# Designing a minibinder against bacterial acylphosphatase

Target, a bacterial acylphosphatase: MPCLHCIVEGRVQGVGFRYFAENQALALGLSGWVRNLRDGSVETEAEGPREALEQYLAALRRGPAFARVSALRETWSEAEGRLQGFRVERTL

Starting minibinder: MDFLKELEKVAETEPEVREILEKLKKFQKELGVPEGQDLDAVGFGNPEFHRLMRRLNKLLEEWRARQ

All structures here were generated by modelling, and their effects on binding were predicted, not measured.

## Round 1: E6D + E61N

All told, the E6D + E61N variant was predicted to bind more weakly than the starting design, which remained the reference. In binder helix 1, Asp6 kept the contact with target Phe66 and added a salt bridge to Arg11. In helix 3, Glu61 had packed against target Phe20 and paired with Arg62, whereas the shorter, neutral Asn61 only grazed Phe20 and Gln24. That loss may have outweighed the new bridge.

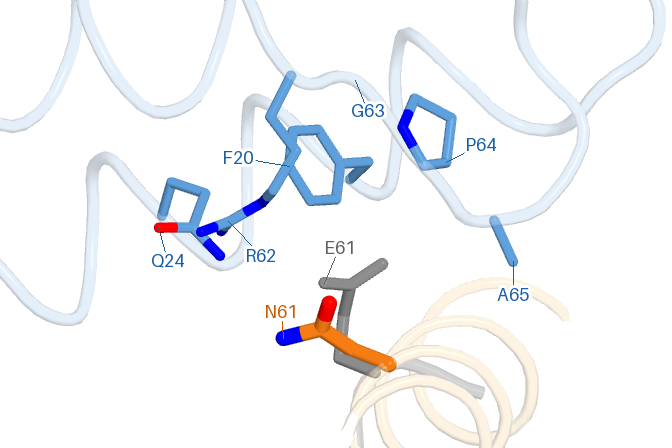
E61N near target Phe20, Gln24 and Arg62, with the old side chain gray, the new one orange and target residues blue. The close-ups each come from a single predicted structure, whose polar contacts are dashed; the text counts only contacts that most of the models share.

## Round 2: M53V + L60V + R64Y

Once M53V + L60V + R64Y was made, the predicted interaction was severely undermined. These helix 3 positions had covered target Tyr19, Phe66 and the Arg62–Ala65 stretch, respectively. Valine is short and favors helices less than methionine or leucine, but the variant could not be placed reliably, so the cause stayed uncertain.

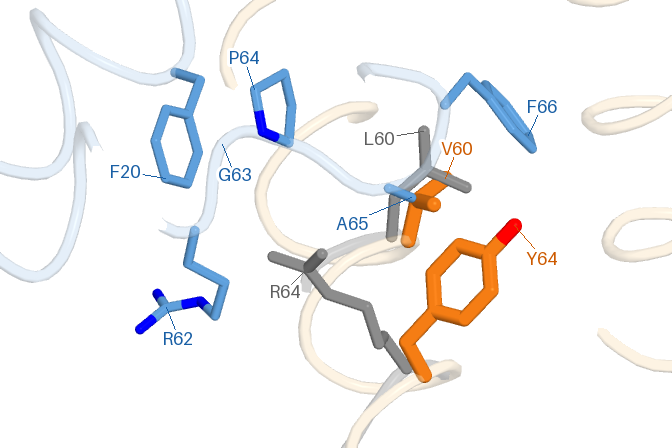
R64Y and L60V laid onto the earlier design's pose, near target Phe20 and Arg62–Phe66.

## Round 3: R54S

Carrying R54S, the binder formed a modelled interaction that roughly matched the reference's. Arg54, in helix 3, had made a salt bridge with target Glu22 and hydrogen bonds with Asn23. Serine kept only the bond from its backbone to Asn23, suggesting that the arginine side chain contributed little. The reference was unchanged.

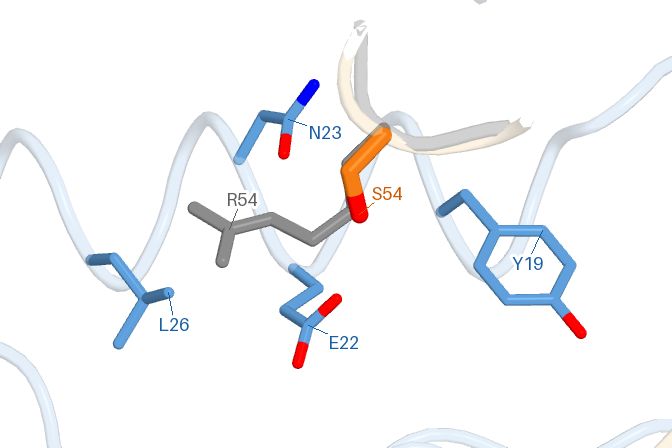
R54S beside target Glu22 and Asn23.

## Round 4: L7K + F44S + E61A

For the L7K + F44S + E61A variant, the interface was predicted to bind far worse. The replacements removed the binder's Phe44 loop ring from target Val88, Glu89 and Arg90, stripped away Glu61's contacts, and put a charge at position 7, near target Phe66. No dependable pose emerged to help separate these effects.

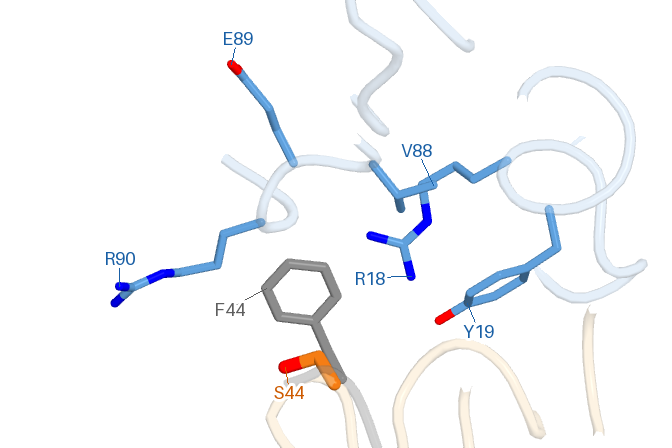
F44S laid onto the earlier design's pose, near target Val88, Glu89 and Arg90.

## Round 5: D40E

What D40E produced was tighter predicted binding, and the variant became the reference. In the binder's loop, Asp40 had formed a salt bridge with target Arg18 and a hydrogen bond with Tyr19. Glu40 kept the bridge, packed against Gly14 and Tyr19, and hydrogen-bonded to the Gly16 backbone. Its extra methylene probably helped the carboxylate reach the target's loop in this setting.

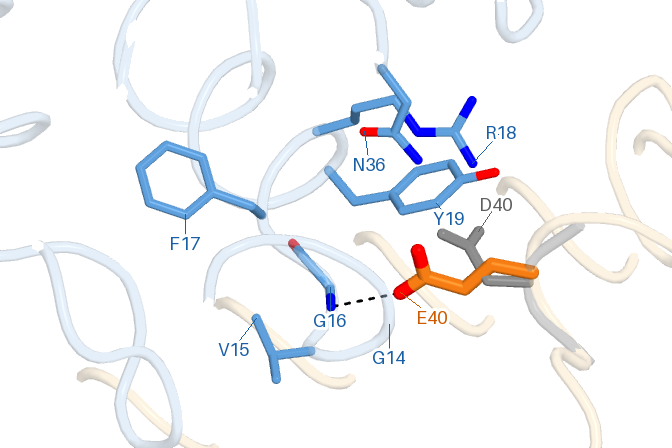
D40E among target Gly14, Gly16, Arg18 and Tyr19.

## Round 6: R54S + N57M

Owing to R54S + N57M, the modelled complex strengthened, and both replacements were carried forward. In helix 3, Asn57 had touched target Phe20 and hydrogen-bonded to the Gly16 backbone. Met57 instead lay against Gly16, Tyr19, Phe20 and Pro64, a largely nonpolar surface suited to a flexible, hydrophobic chain. Binder Lys58 also gained contact with target Asn23. Ser54 again gave up the Glu22 salt bridge, and since R54S alone had been neutral, methionine was the likelier source of the gain.

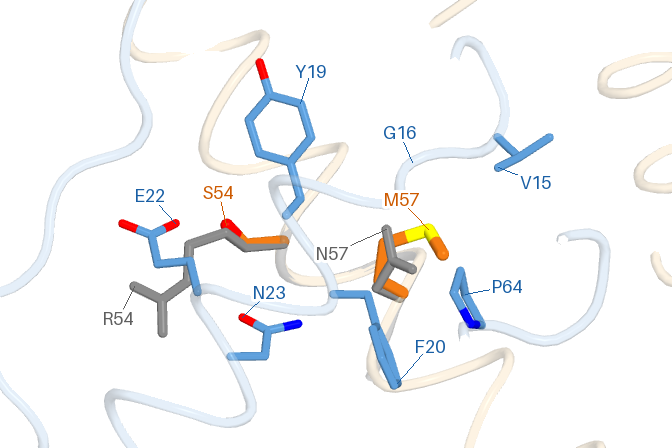
N57M and R54S near target Gly16, Tyr19, Phe20, Asn23 and Pro64.

## Round 7: E6W + F44D + L60H

All told, the E6W + F44D + L60H variant was expected to bind far more weakly. Binder Trp6 touched target Ala65 and Phe66, but His60 met only Ala65, abandoning leucine's contact with Phe66. Asp44 exchanged packing on target Val88 and Glu89 for a salt bridge to Arg18 and hydrogen bonds to Thr91. The new polar contacts apparently could not repay the lost hydrophobic ones.

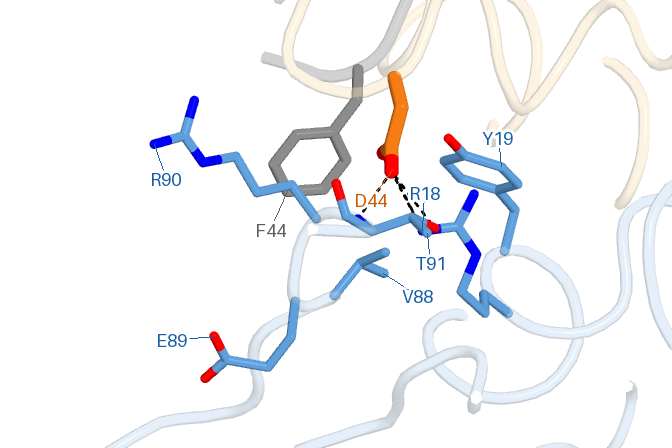
F44D near target Arg18 and Val88–Thr91.

## Round 8: E6M

With E6M made, the predicted interaction was preserved much as in the reference, which stayed in place. Methionine rested on target Phe66 as glutamate had. Elsewhere, binder Val10 and Trp63 left that ring, and Glu40 traded its bridge to target Arg18 for a bond to the Gly14 backbone, without net effect.

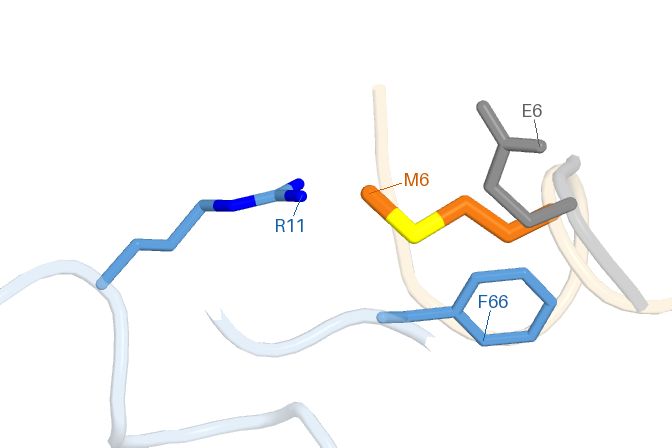
E6M beside target Arg11 and Phe66.

## Round 9: Q28R

Carrying Q28R, the binder was predicted to hold the target about as well as the reference did. Neither side chain at this helix 2 position made lasting contact with the target. A new salt bridge from binder Glu6 to target Arg11 accompanied the change without evident benefit, and Gln28 was kept.

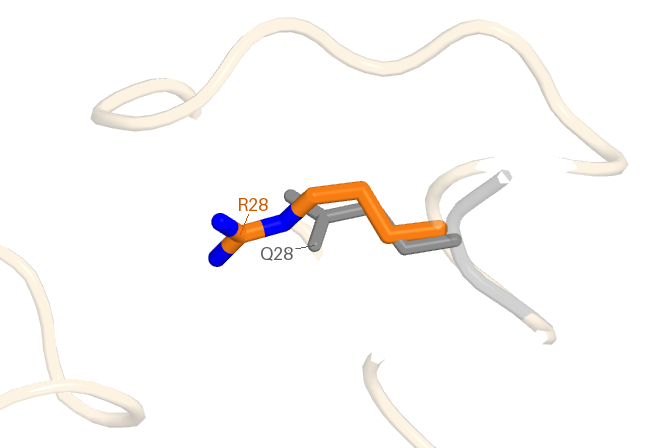
Q28R, with no target residue close enough to be drawn.

## Round 10: L7F + E61R

For the L7F + E61R variant, modelled binding was far worse. Binder Phe7 settled against target Phe66, but Phe3 lost that contact. Arg61 hydrogen-bonded to target Asn23, giving up Phe20 and the Arg62 salt bridge, while Met57 came away from Pro64. Charge reversal near target Arg62 was a plausible cause, as was competition for Phe66.

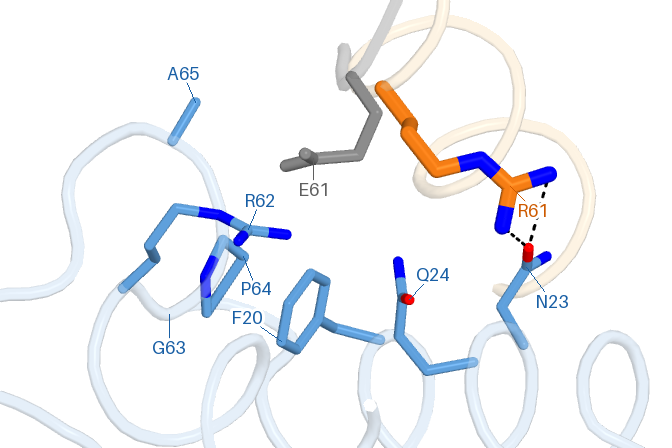
E61R near target Phe20, Asn23 and Arg62.

## Round 11: K26A

What K26A produced was essentially unaltered predicted binding, and it was not adopted. Neither lysine nor alanine at this position in binder helix 2 engaged the target consistently, so there was little to lose or gain.

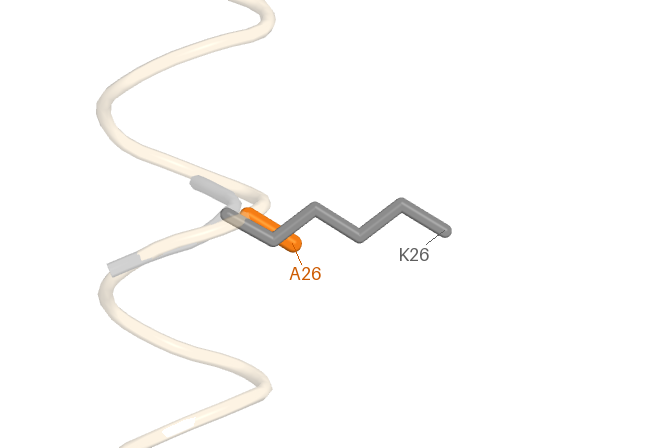
K26A, with no target residue near enough to appear.

## Round 12: G32D + E40D

With G32D + E40D, the modelled complex stayed about as strong as before, and the reference stood. Binder loop position 32 remained clear of the target. Asp40 lacked the Arg18 salt bridge but hydrogen-bonded to the backbone of target Val15 and Gly16, while binder Asp38 reached Gly14. Glutamate's earlier advantage therefore seemed to depend on its surroundings.

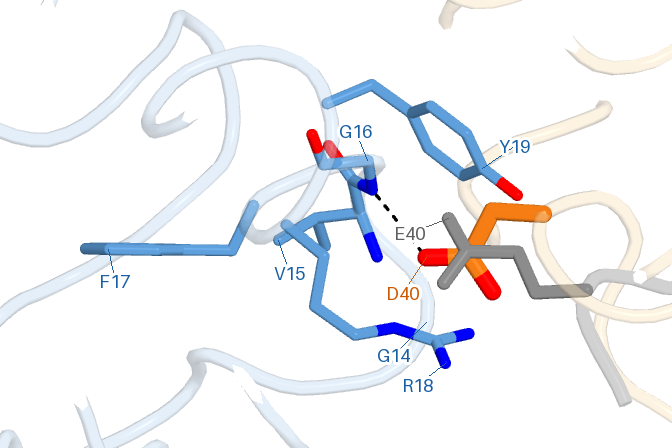
E40D beside target Gly14, Val15, Gly16 and Arg18.

## Round 13: M57L + K58S + R64L

All told, the M57L + K58S + R64L variant was predicted to bind much more weakly. Along helix 3, Leu57 kept target Tyr19 and Phe20 but missed Gly16 and Pro64, and Ser58 lost Asn23. Leu64 retained only Ala65 of the target stretch that arginine had covered. All three replacements thinned the interface, so none could be singled out.

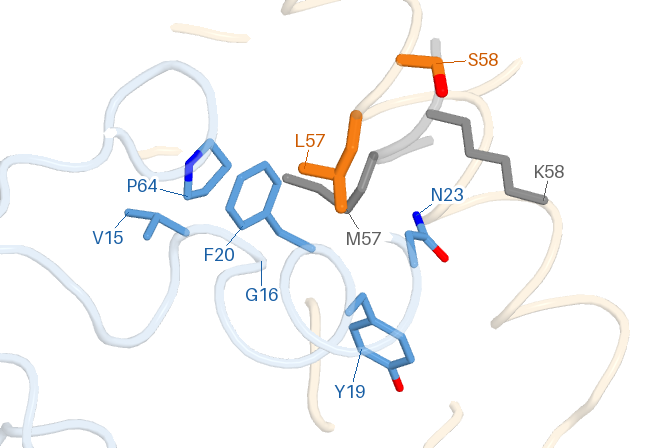
M57L and K58S near target Gly16, Tyr19, Phe20, Asn23 and Pro64.

## Round 14: R64L

Once R64L was made alone, the predicted interaction was preserved, though the reference kept arginine. Binder Leu64 again touched only target Ala65. Losing the packing and the hydrogen bond to the Gly63 backbone may have been offset by relieving repulsion from target Arg62. This pointed to M57L, K58S or the combination as the problem in round 13.

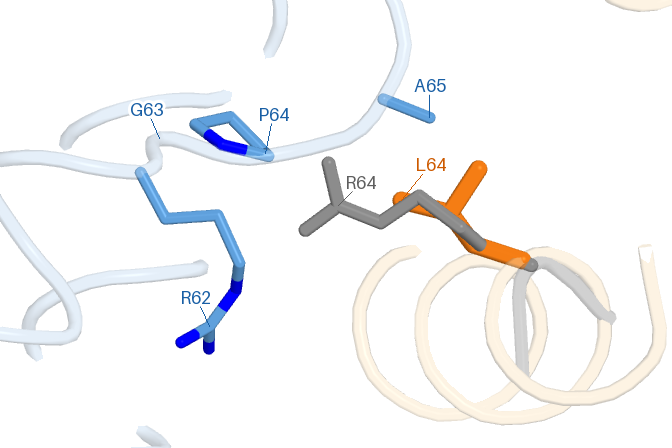
R64L beside target Arg62, Gly63, Pro64 and Ala65.

## Round 15: E6M + V42P + G43L

Carrying E6M + V42P + G43L, the binder formed a stronger predicted interaction and became the reference. Met6 lay on target Phe66, while loop positions 42 and 43 made no persistent target contact before or after. The contacts did not explain the gain. Since E6M alone had been neutral, one possibility was that proline and the removal of glycine stiffened the binder loop bearing Glu40 and Phe44.

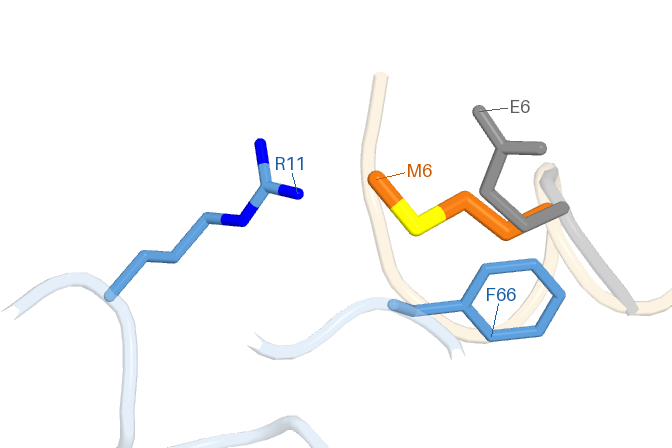
E6M near target Arg11 and Phe66.

## Round 16: M6L

For the M6L variant, the interface was predicted to bind no differently, so Met6 stayed. Leucine took over methionine's contact with target Phe66, consistent with this helix 1 position tolerating varied side chains.

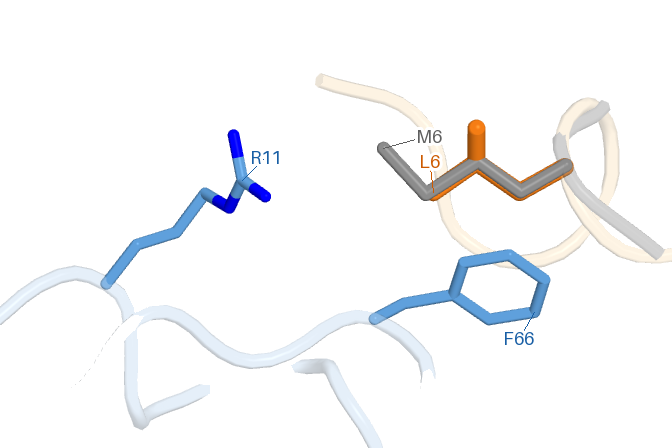
M6L next to target Arg11 and Phe66.

## Round 17: F3L + L7K

What F3L + L7K produced was weaker predicted binding. In helix 1, Leu3 still touched target Val15 and Phe66, and Lys7 packed on Phe66, which leucine had only brushed. With no contact lost, the cause was unclear; a smaller surface at position 3 or a partly buried charge at position 7 could have contributed.

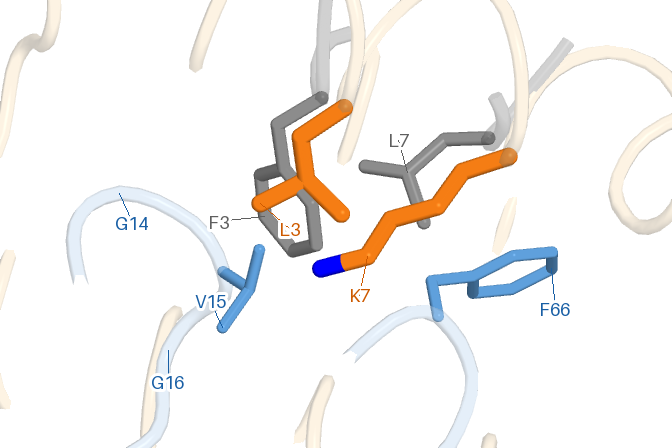
F3L and L7K near target Val15 and Phe66.

## Round 18: M57Y

Owing to M57Y, the modelled complex weakened greatly. Tyrosine kept target Gly16, Phe20 and Pro64 and hydrogen-bonded to the Val15 backbone, but lost Tyr19, while binder Arg64 left target Ala65. The rigid ring probably fitted poorly into a space to which methionine could mold itself.

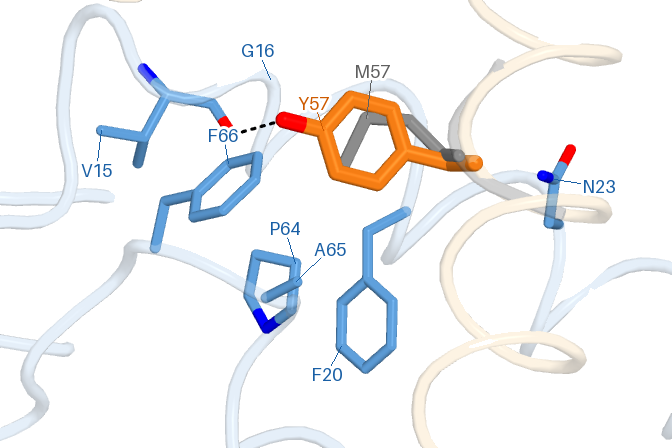
M57Y among target Val15, Gly16, Phe20 and Pro64.

## Round 19: F49W + E61D

All told, the F49W + E61D variant was predicted to bind more weakly. In helix 3, Trp49 swapped packing against target Tyr19 for a hydrogen bond to it, and binder Glu40 lost its contacts with Gly16 and Tyr19. Asp61 retained the negative charge but scarcely reached target Phe20. Either loss of aromatic packing could have mattered.

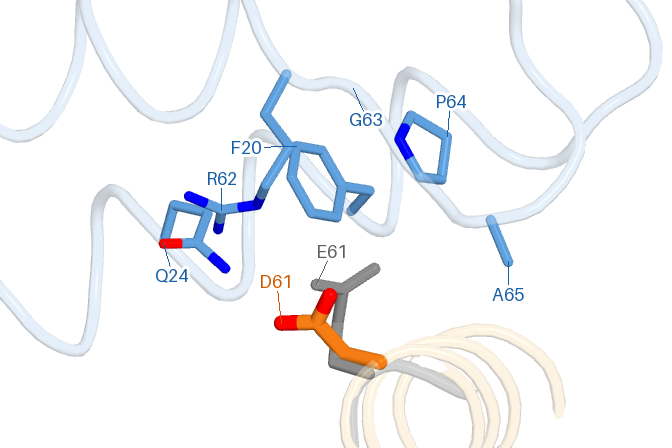
E61D near target Phe20, Gln24 and Arg62.

## The final design and what the target favors

The best design came from round 15. It carried E6M + D40E + V42P + G43L + R54S + N57M and, in a confidently modelled complex, was predicted to bind far better than the starting design.

Final minibinder: MDFLKMLEKVAETEPEVREILEKLKKFQKELGVPEGQDLEAPLFGNPEFHRLMSRLMKLLEEWRARQ

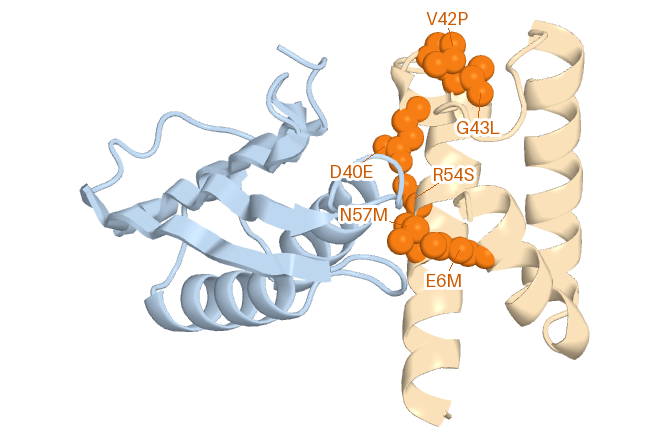
The final complex, with the target pale blue, the binder pale orange and side chains that differ from the start as orange spheres.

The predictions favored hydrophobic cover for the target's aromatic residues. Binder Phe49, His50 and Met53 surrounded target Tyr19, while Phe3, Met6 and Leu60 covered Phe66, and Phe44 lay on Val88–Arg90. The clearest preference was for a long, flexible, nonpolar chain at binder position 57, where methionine spanned target Gly16, Tyr19, Phe20 and Pro64.

The predictions also favored an acid at binder position 40, facing target Gly16 and Arg18, followed in the loop by Pro42 and Leu43. Glutamate appeared to suit position 61, where it reached target Phe20, although it was never replaced alone. Binder positions 6, 26, 28, 54 and 64 tolerated change.

The changes to avoid were tyrosine at position 57 and, on the less direct evidence of combined replacements, polar residues at 44 or 60, lysine at 7, and shorter or positive side chains at 61. New salt bridges and hydrogen bonds did not rescue predicted binding in variants that gave up hydrophobic packing.